Student: The target is a DNA polymerase III beta sliding clamp N-terminal domain-containing protein from Alphaproteobacteria.

Target sequence: MELIVGARRITPSAIHRIAGGVTATLRGDALISLLDATFHGAGTIELSGGDLDRRPMDVAAIEMTGGETIVTLLCGGPAKPLM

Starting antibody Fv, numbered sequentially along each chain: VH: EVQLVESGGGLVQPGGSLRLSCAASGFTLNLHLINWVRQAPGKGLEWVGEIWSIGDNSTTHYAESVKGRFTISRDDSKNSLYLQMNSLKTEDTAVYYCARLNFLPYGIGDPNPYKAPWGQGTTVTVSS VL: DIVMTQTPLSLSVTPGQPASISCKSSQSLVNSSGRTFLNWVLQKPGQSPQRLIYEASNRDSGVPDRFSGSGSGTDFTLKISRVEAEDVGVYYCMQTLDLTTFGQGTKLEIK

Folding the sequences together gives this model.
């Protein structure tokens, strides 16, 4: 599976299917491109391949652990403040 | 509490330079999109530019009216960002705000990602 | 650039009466995931701006429930069910879909 961020194809170092989306391990320019799309919705994030192929995604969580960045992508993303 | 505080405004001649500061407290600037917005006397709000950063990487965008003259940067050791203004014009006279206008999804190391703080503003006057 | 157009530009309201402010965008503010990148901001006299509504209809913490936002696509509305004296100021709609653009502002005054 790959990510499509705007016109750019991104291959994560790891990608795993979860309920409603995926987790993706990213670094460098790929990570920057994906997070930049999160702040402005004009940048699109989609999957290529798998059962969520061509589904629009939003970043739901970011975890930085041990020099890795793991991004949780969900269809429809969070819409409410944290409680 | 999540806060932004601007400083460095003042009187400057056309063609001069000025550096504004924006100090963040209650959150780290890492992973946050911070905007500069200005308001000319008696006018509405005008977006100036934005910065966000992760580690040593940063991304900036600027309004066309300031592109090539203004530069946004950050200093992680002071949890602060800066607006370097060069080649100032009289139309740059305004109150300058830094603000968090966008949100990150929850689950990042920010306890309140939906907060949208604005600073109190700092006044820049460009006049002969 | 996405152009944001507010109507009216000025509004004078008797205390206790409702108020309604319209905001129209030059293109849809709904992204491919169905999120809406429209916010409402209030600047009270002598103060910094503050956000009232995010994602078209969600009130920020501490915003009274007499404020409500609605709309989608290109047409948005901010309503105040019962205007109070503390509501005076200038209201801006703001899009964050493609960089950031503000409407012209709507000045709300008490009649």
């Amino acid at each position: 599976m790959e990510l499509i961020v705007g016109a750019r194809r991104i291959t994560p170092s790891a990608i795993h299917r979860i309920a409603g989306g995926v987790t993706a391990t990213l670094r460098g320019d790929a990570l920057i491109s994906l997070l930049d799309a999160t702040f402005h919705g004009a940048g699109t994030i989609e999957l290529s391949g798998g059962d969520l192929d061509r589904r629009p995604m939003d970043v739901a969580a970011i975890e930085m652990t041990g020099g890795e960045t793991i991004v949780t992508l969900l269809c429809g993303g969070p819409a409410k403040p944290l409680m | 509490e999540v806060q932004l505080v601007e400083s460095g405004g003042g009187l400057v001649q056309p063609g001069g330079s000025l550096r504004l500061s924006c100090a963040a407290s209650g959150f780290t600037l890492n992973l946050h999109l911070i905007n500069w917005v200005r308001q000319a006397p008696g006018k509405g709000l005008e977006w100036v530019g934005e910065i966000w950063s992760i580690g040593d990487n940063s991304t900036t965008h600027y309004a066309e009216s300031v592109k090539g003259r203004f530069t946004i940067s950050r200093d992680d050791s002071k949890n602060s960002l800066y607006l370097q203004m060069n080649s100032l014009k009289t139309e740059d006279t305004a109150v300058y705000y830094c603000a968090r206008l966008n949100f990150l999804p929850y689950g990042i190391g920010d306890p309140n990602p939906y907060k949208a703080p604005w600073g109190q503003g700092t006044t820049v006057t460009v006049s002969s | 650039d996405i152009v944001m157009t507010q109507t009216p530009l000025s509004l004078s309201v008797t205390p206790g009466q409702p108020a309604s402010i319209s905001c129209k965008s030059s293109q849809s503010l709904v992204n491919s995931s169905g999120r809406t990148f429209l916010n409402w901001v209030l600047q009270k006299p002598g103060q910094s701006p503050q956000r009232l509504i995010y994602e078209a209809s969600n009130r920020d913490s501490g915003v009274p429930d007499r404020f409500s936002g609605s709309g989608s696509g290109t047409d948005f509305t901010l309503k105040i069910s019962r205007v109070e004296a503390e509501d005076v100021g200038v209201y801006y709609c703001m899009q964050t879909l493609d960089l950031t653009t503000f409407g012209q502002g709507t000045k709300l005054e008490i009649k």

Tutor: All structures and outcomes here are computational predictions assessed at the interface, not measurements.

Student: How does the first round go, with heavy-chain H:p.Asn30Ser and light-chain L:p.Leu99Lys?

Tutor: It ranks lower, so the starting design stays. H:Asn30 only grazes target Met64, and L:Leu99 target His40. The variant cannot be placed reliably, leaving the cause uncertain.

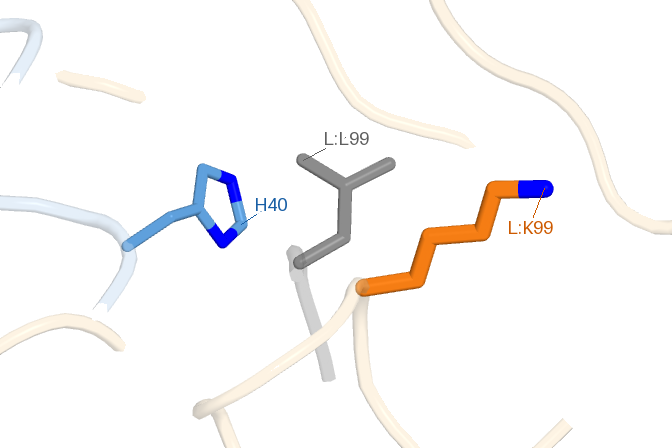
L:p.Leu99Lys beside target His40, with the old side chain gray, the new one orange and the target blue. Dashes in these pictures mark polar contacts in a single prediction; the description keeps to bonds found in a majority of the models.

Student: What about H:p.Gly107Phe with L:p.Ser33Thr?

Tutor: The pair is predicted to improve binding and is kept. H:Phe107 rests against target Ile62 and Met64, where glycine offers little contact, and its neighbors H:Tyr106 and H:Ile108 gain backbone hydrogen bonds with target Ile62. L:Thr33 retains serine's hydrogen bond to target Asp58 while adding packing along Pro56, Met57 and Asp58. Extra nonpolar surface at either site could be responsible.

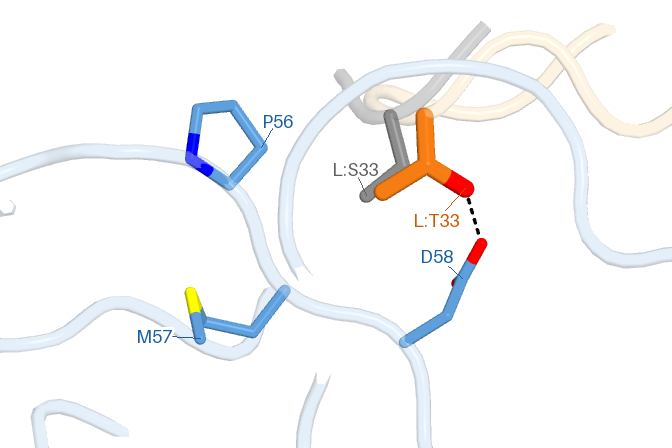
L:p.Ser33Thr with target Pro56, Met57 and Asp58.

Student: And H:p.Ile54Leu with L:p.Leu97Lys?

Tutor: Predicted affinity is essentially unchanged, and neither is kept. H:Leu54 holds target Leu31 and Ile32 but loses Met64. L:Lys97 stops packing against target Ala42 yet preserves the backbone bonds to Gly41 and Ala42, which may explain the tolerance.

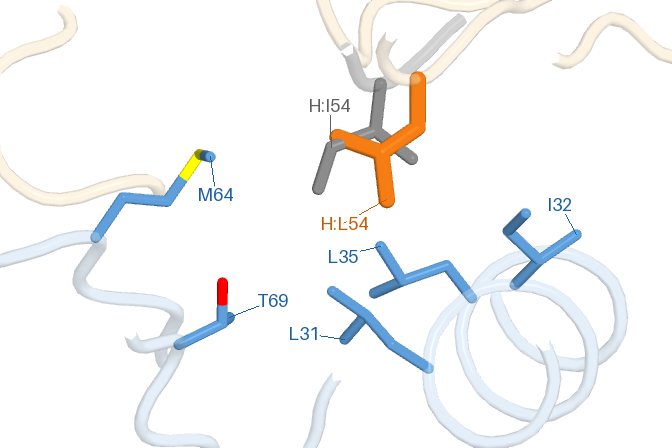
H:p.Ile54Leu among target Leu31, Ile32 and Met64.

Student: What do L:p.Gly34Asp and L:p.Arg35Gly do?

Tutor: The calculation disfavors them, so they are dropped. Both original residues brush target Pro78, and the arginine also skims Asp58 and Ala79. A more negative loop might repel target Asp58, but without a reliable pose that is tentative.

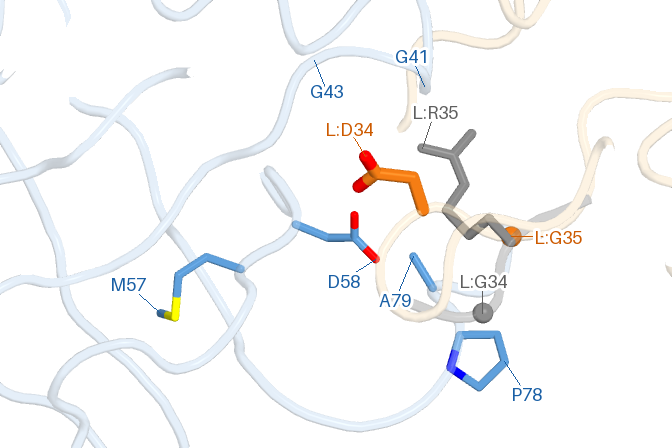
L:p.Gly34Asp and L:p.Arg35Gly overlaid on the earlier design's pose, near target Asp58, Pro78 and Ala79.

Student: How about H:p.Leu31Ile with H:p.Tyr106Pro?

Tutor: They rank level with the best design so far, which stays. H:Ile31 extends contact from target Met64 to Leu35 and Ile62. H:Pro106 keeps the backbone bond to target Ile62, suggesting that this link does not need tyrosine's ring.

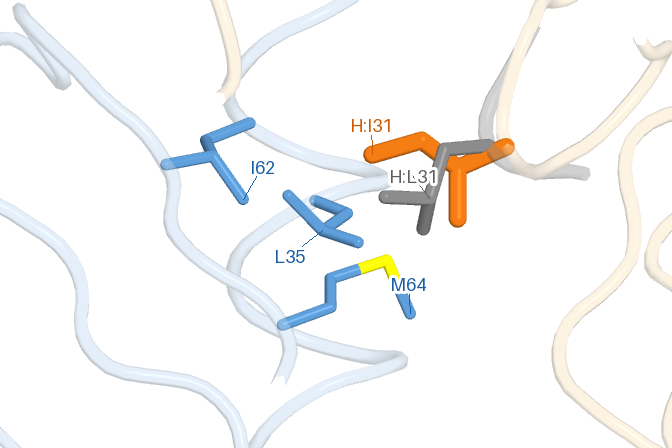
H:p.Leu31Ile with target Leu35, Ile62 and Met64.

Student: And H:p.Asn57Phe plus H:p.Tyr114Arg?

Tutor: The ranking hardly moves, and both are set aside. H:Phe57 meets target Ile32 just as asparagine does. H:Arg114 gives up tyrosine's contacts with target Pro81 and Leu82, so that edge may matter little, unless the other edit compensates.

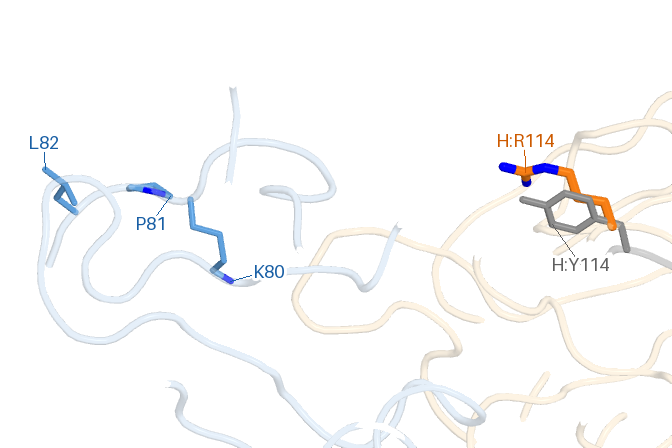
H:p.Tyr114Arg with target Lys80, Pro81 and Leu82.

Student: What comes of H:p.Tyr106Leu and L:p.Thr96His?

Tutor: The calculation shows no real preference, so neither carries forward. H:Leu106 keeps the hydrogen bond to target Ile62 and adds one to Ala60, while L:His96 keeps the bond to target His40. Both positions bond through their backbones, probably making the side chains exchangeable.

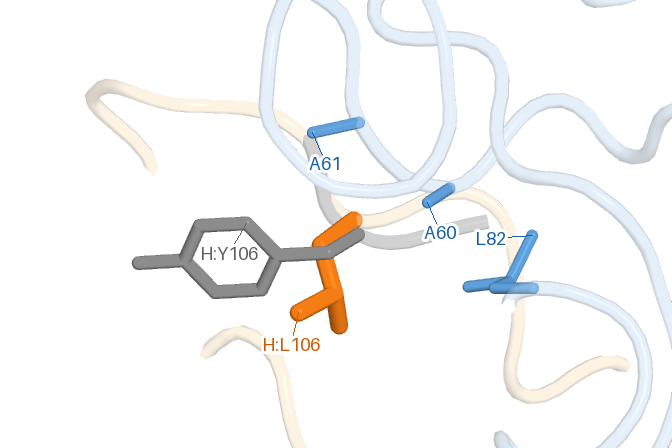
H:p.Tyr106Leu near target Ala60, Ala61 and Leu82.

Student: How do H:p.Trp52Leu and H:p.Asn57Leu fare?

Tutor: They rank higher, giving a new best design so far. The smaller H:Leu52 retains target Leu35, Asp36 and Phe39 but releases Ile32, which H:Thr59 picks up. H:Leu57 shifts from target Ile32 to Gly28. The loop may fit the target's helix better, although H:Glu50 now lies near the like charge of target Asp36.

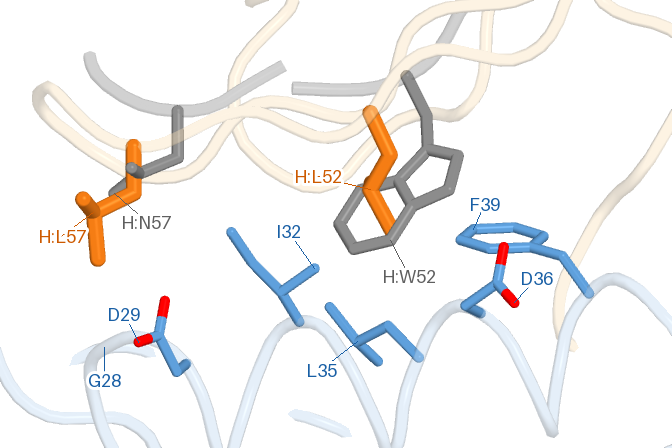
H:p.Trp52Leu and H:p.Asn57Leu with target Gly28, Ile32, Leu35, Asp36 and Phe39.

Student: What about L:p.Phe37Tyr alone?

Tutor: Predicted affinity is higher, and the edit stays. The ring still lies against target Gly41, now touches His40, and gains a hydrogen bond to the backbone of Thr38. The added hydroxyl plausibly helps by satisfying that backbone group. L:Asn31 also gains a bond to target Asp58.

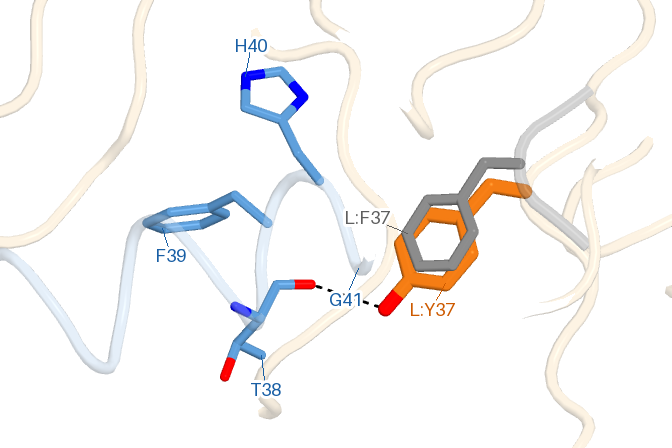
L:p.Phe37Tyr with target Thr38, Phe39, His40 and Gly41.

Student: And L:p.Thr33Tyr with L:p.Asp98Ser?

Tutor: This round ranks far lower and is discarded. L:Tyr33 exchanges threonine's hydrogen bond to target Asp58 for bonds to the backbones of Ile45 and Met57, and loses Gly76. L:Ser98 gains a backbone bond to target His40, where aspartate has no lasting contact. The bulky ring may suit this spot poorly, but the two effects cannot be separated.

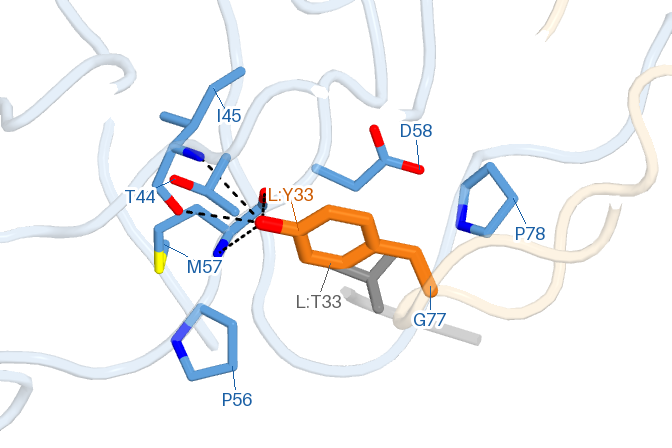
L:p.Thr33Tyr with target Ile45, Pro56, Met57 and Asp58.

Student: What happens with H:p.Glu50Asp and H:p.Leu52His?

Tutor: They are favored by the calculation, and both carry forward. The shorter H:Asp50 still hydrogen-bonds to target His40 but no longer crowds Asp36 with negative charge. H:His52 keeps leucine's packing against target Ile32, Leu35 and Phe39 and adds a hydrogen bond to Asp36. Together they appear to replace a repulsion with a polar partner.

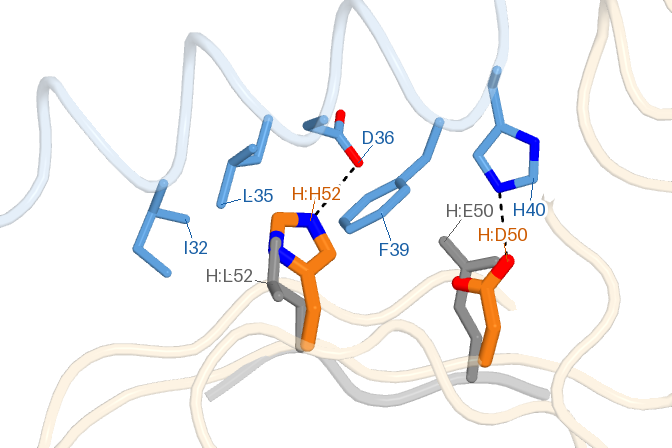
H:p.Leu52His and H:p.Glu50Asp with target Ile32, Leu35, Asp36, Phe39 and His40.

Student: How about H:p.Leu33Ser with L:p.Leu97His?

Tutor: They are predicted to impair binding and are dropped. H:Ser33 still touches target Phe39, and L:His97 still meets target Gly41 and Ala42, but H:Asp50 loses its bond to target His40. Small, polar serine may cover the aromatic ring less well than leucine.

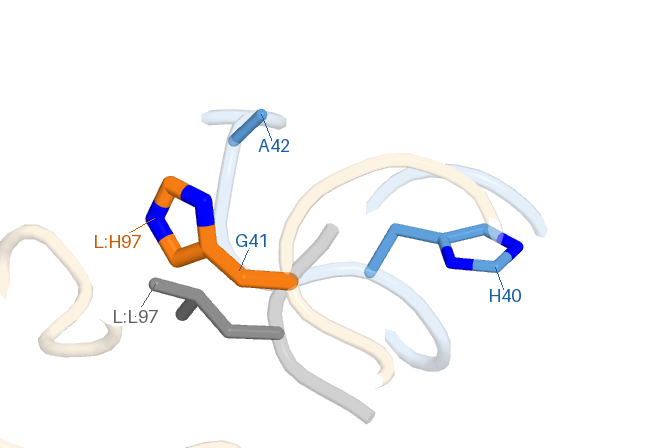
L:p.Leu97His with target His40, Gly41 and Ala42.

Student: And H:p.Leu33Val by itself?

Tutor: Predicted affinity is much lower, so leucine stays. Valine also reaches target Phe39, but H:Leu31 loses target Leu31 and Leu35 to H:Ile54, and H:His52 loses target Ile32. As with serine, a shorter side chain may disturb neighboring packing, though the contacts do not explain so large a drop.

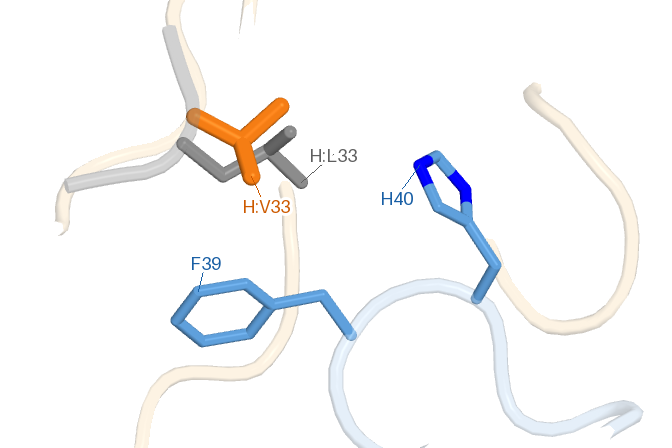
H:p.Leu33Val beside target Phe39 and His40.

Student: What do H:p.Ile108Asn and L:p.Thr100Ala do?

Tutor: That variant ranks lower and is not kept. H:Asn108 retains the backbone bond to target Ile62 and adds a bond to Met64's backbone, but loses packing against Ala61 and Ile62. L:Ala100 loses a faint touch on target His40. The new hydrogen bond may not repay the lost nonpolar contact.

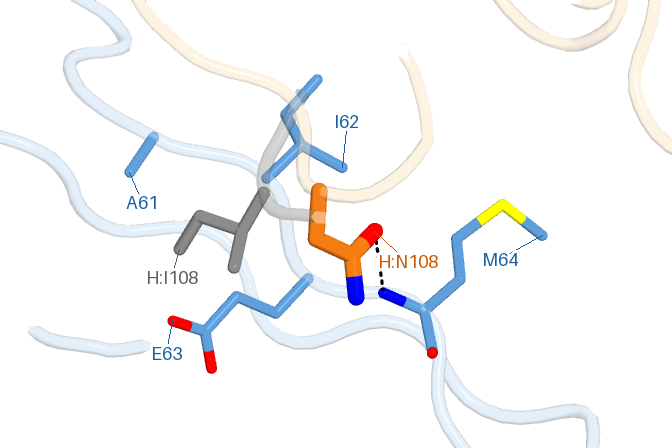
H:p.Ile108Asn along target Ala61, Ile62, Glu63 and Met64.

Student: And H:p.Phe107Leu with L:p.Asp98Phe?

Tutor: The calculation disfavors the pair, leaving the best design so far unchanged. H:Leu107 still contacts target Ile62, while L:Phe98 turns a glancing contact with target His40 into a backbone bond and reaches Ala42. Nearby packing reshuffles, but no clear cause emerges.

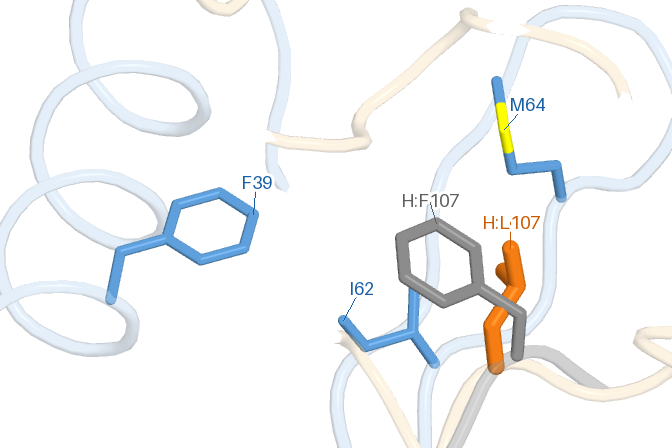
H:p.Phe107Leu with target Phe39, Ile62 and Met64.

Student: Which design ranks highest overall?

Tutor: The one from round eleven, which ranks far above the start. Relative to the starting sequence, it carries H:p.Glu50Asp, H:p.Trp52His, H:p.Asn57Leu, H:p.Gly107Phe, L:p.Ser33Thr and L:p.Phe37Tyr.

Its sequence: VH: EVQLVESGGGLVQPGGSLRLSCAASGFTLNLHLINWVRQAPGKGLEWVGDIHSIGDLSTTHYAESVKGRFTISRDDSKNSLYLQMNSLKTEDTAVYYCARLNFLPYFIGDPNPYKAPWGQGTTVTVSS VL: DIVMTQTPLSLSVTPGQPASISCKSSQSLVNSTGRTYLNWVLQKPGQSPQRLIYEASNRDSGVPDRFSGSGSGTDFTLKISRVEAEDVGVYYCMQTLDLTTFGQGTKLEIK

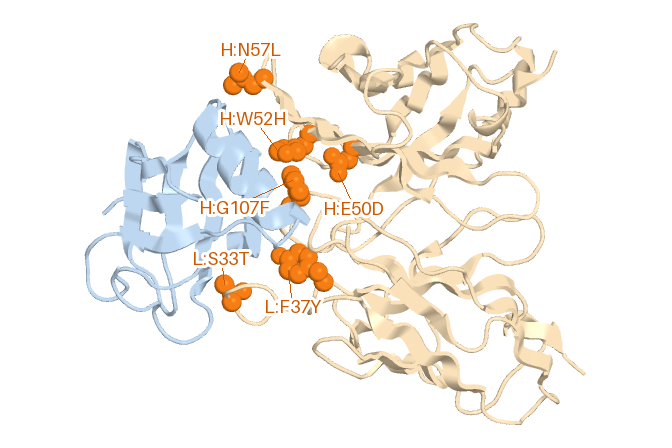
The final complex, with the target pale blue, the binder pale orange and side chains that differ from the start as orange spheres.

Student: So what does this target want from a binder?

Tutor: The predictions favor nonpolar cover over target Leu35, Phe39 and Ile62, supplied by H:Leu31, H:Leu33, H:Pro105, H:Phe107 and H:Ile108, with backbone bonds from H:Tyr106 and H:Ile108 to the target's strand. Around that patch they favor well-fitted polar groups: H:Asp50 for target His40, H:His52 for target Asp36, L:Tyr37 for target Thr38's backbone, and L:Thr33 with a salt bridge from L:Arg35 for target Asp58. Positions that bond through the backbone, such as H:Tyr106 and L:Thr96, appear more tolerant.

They most clearly disfavor shortening H:Leu33. On the less direct evidence of paired edits, they also argue against bulk at L:Thr33, a polar replacement for H:Ile108, and negative charge close to target Asp36 or Asp58.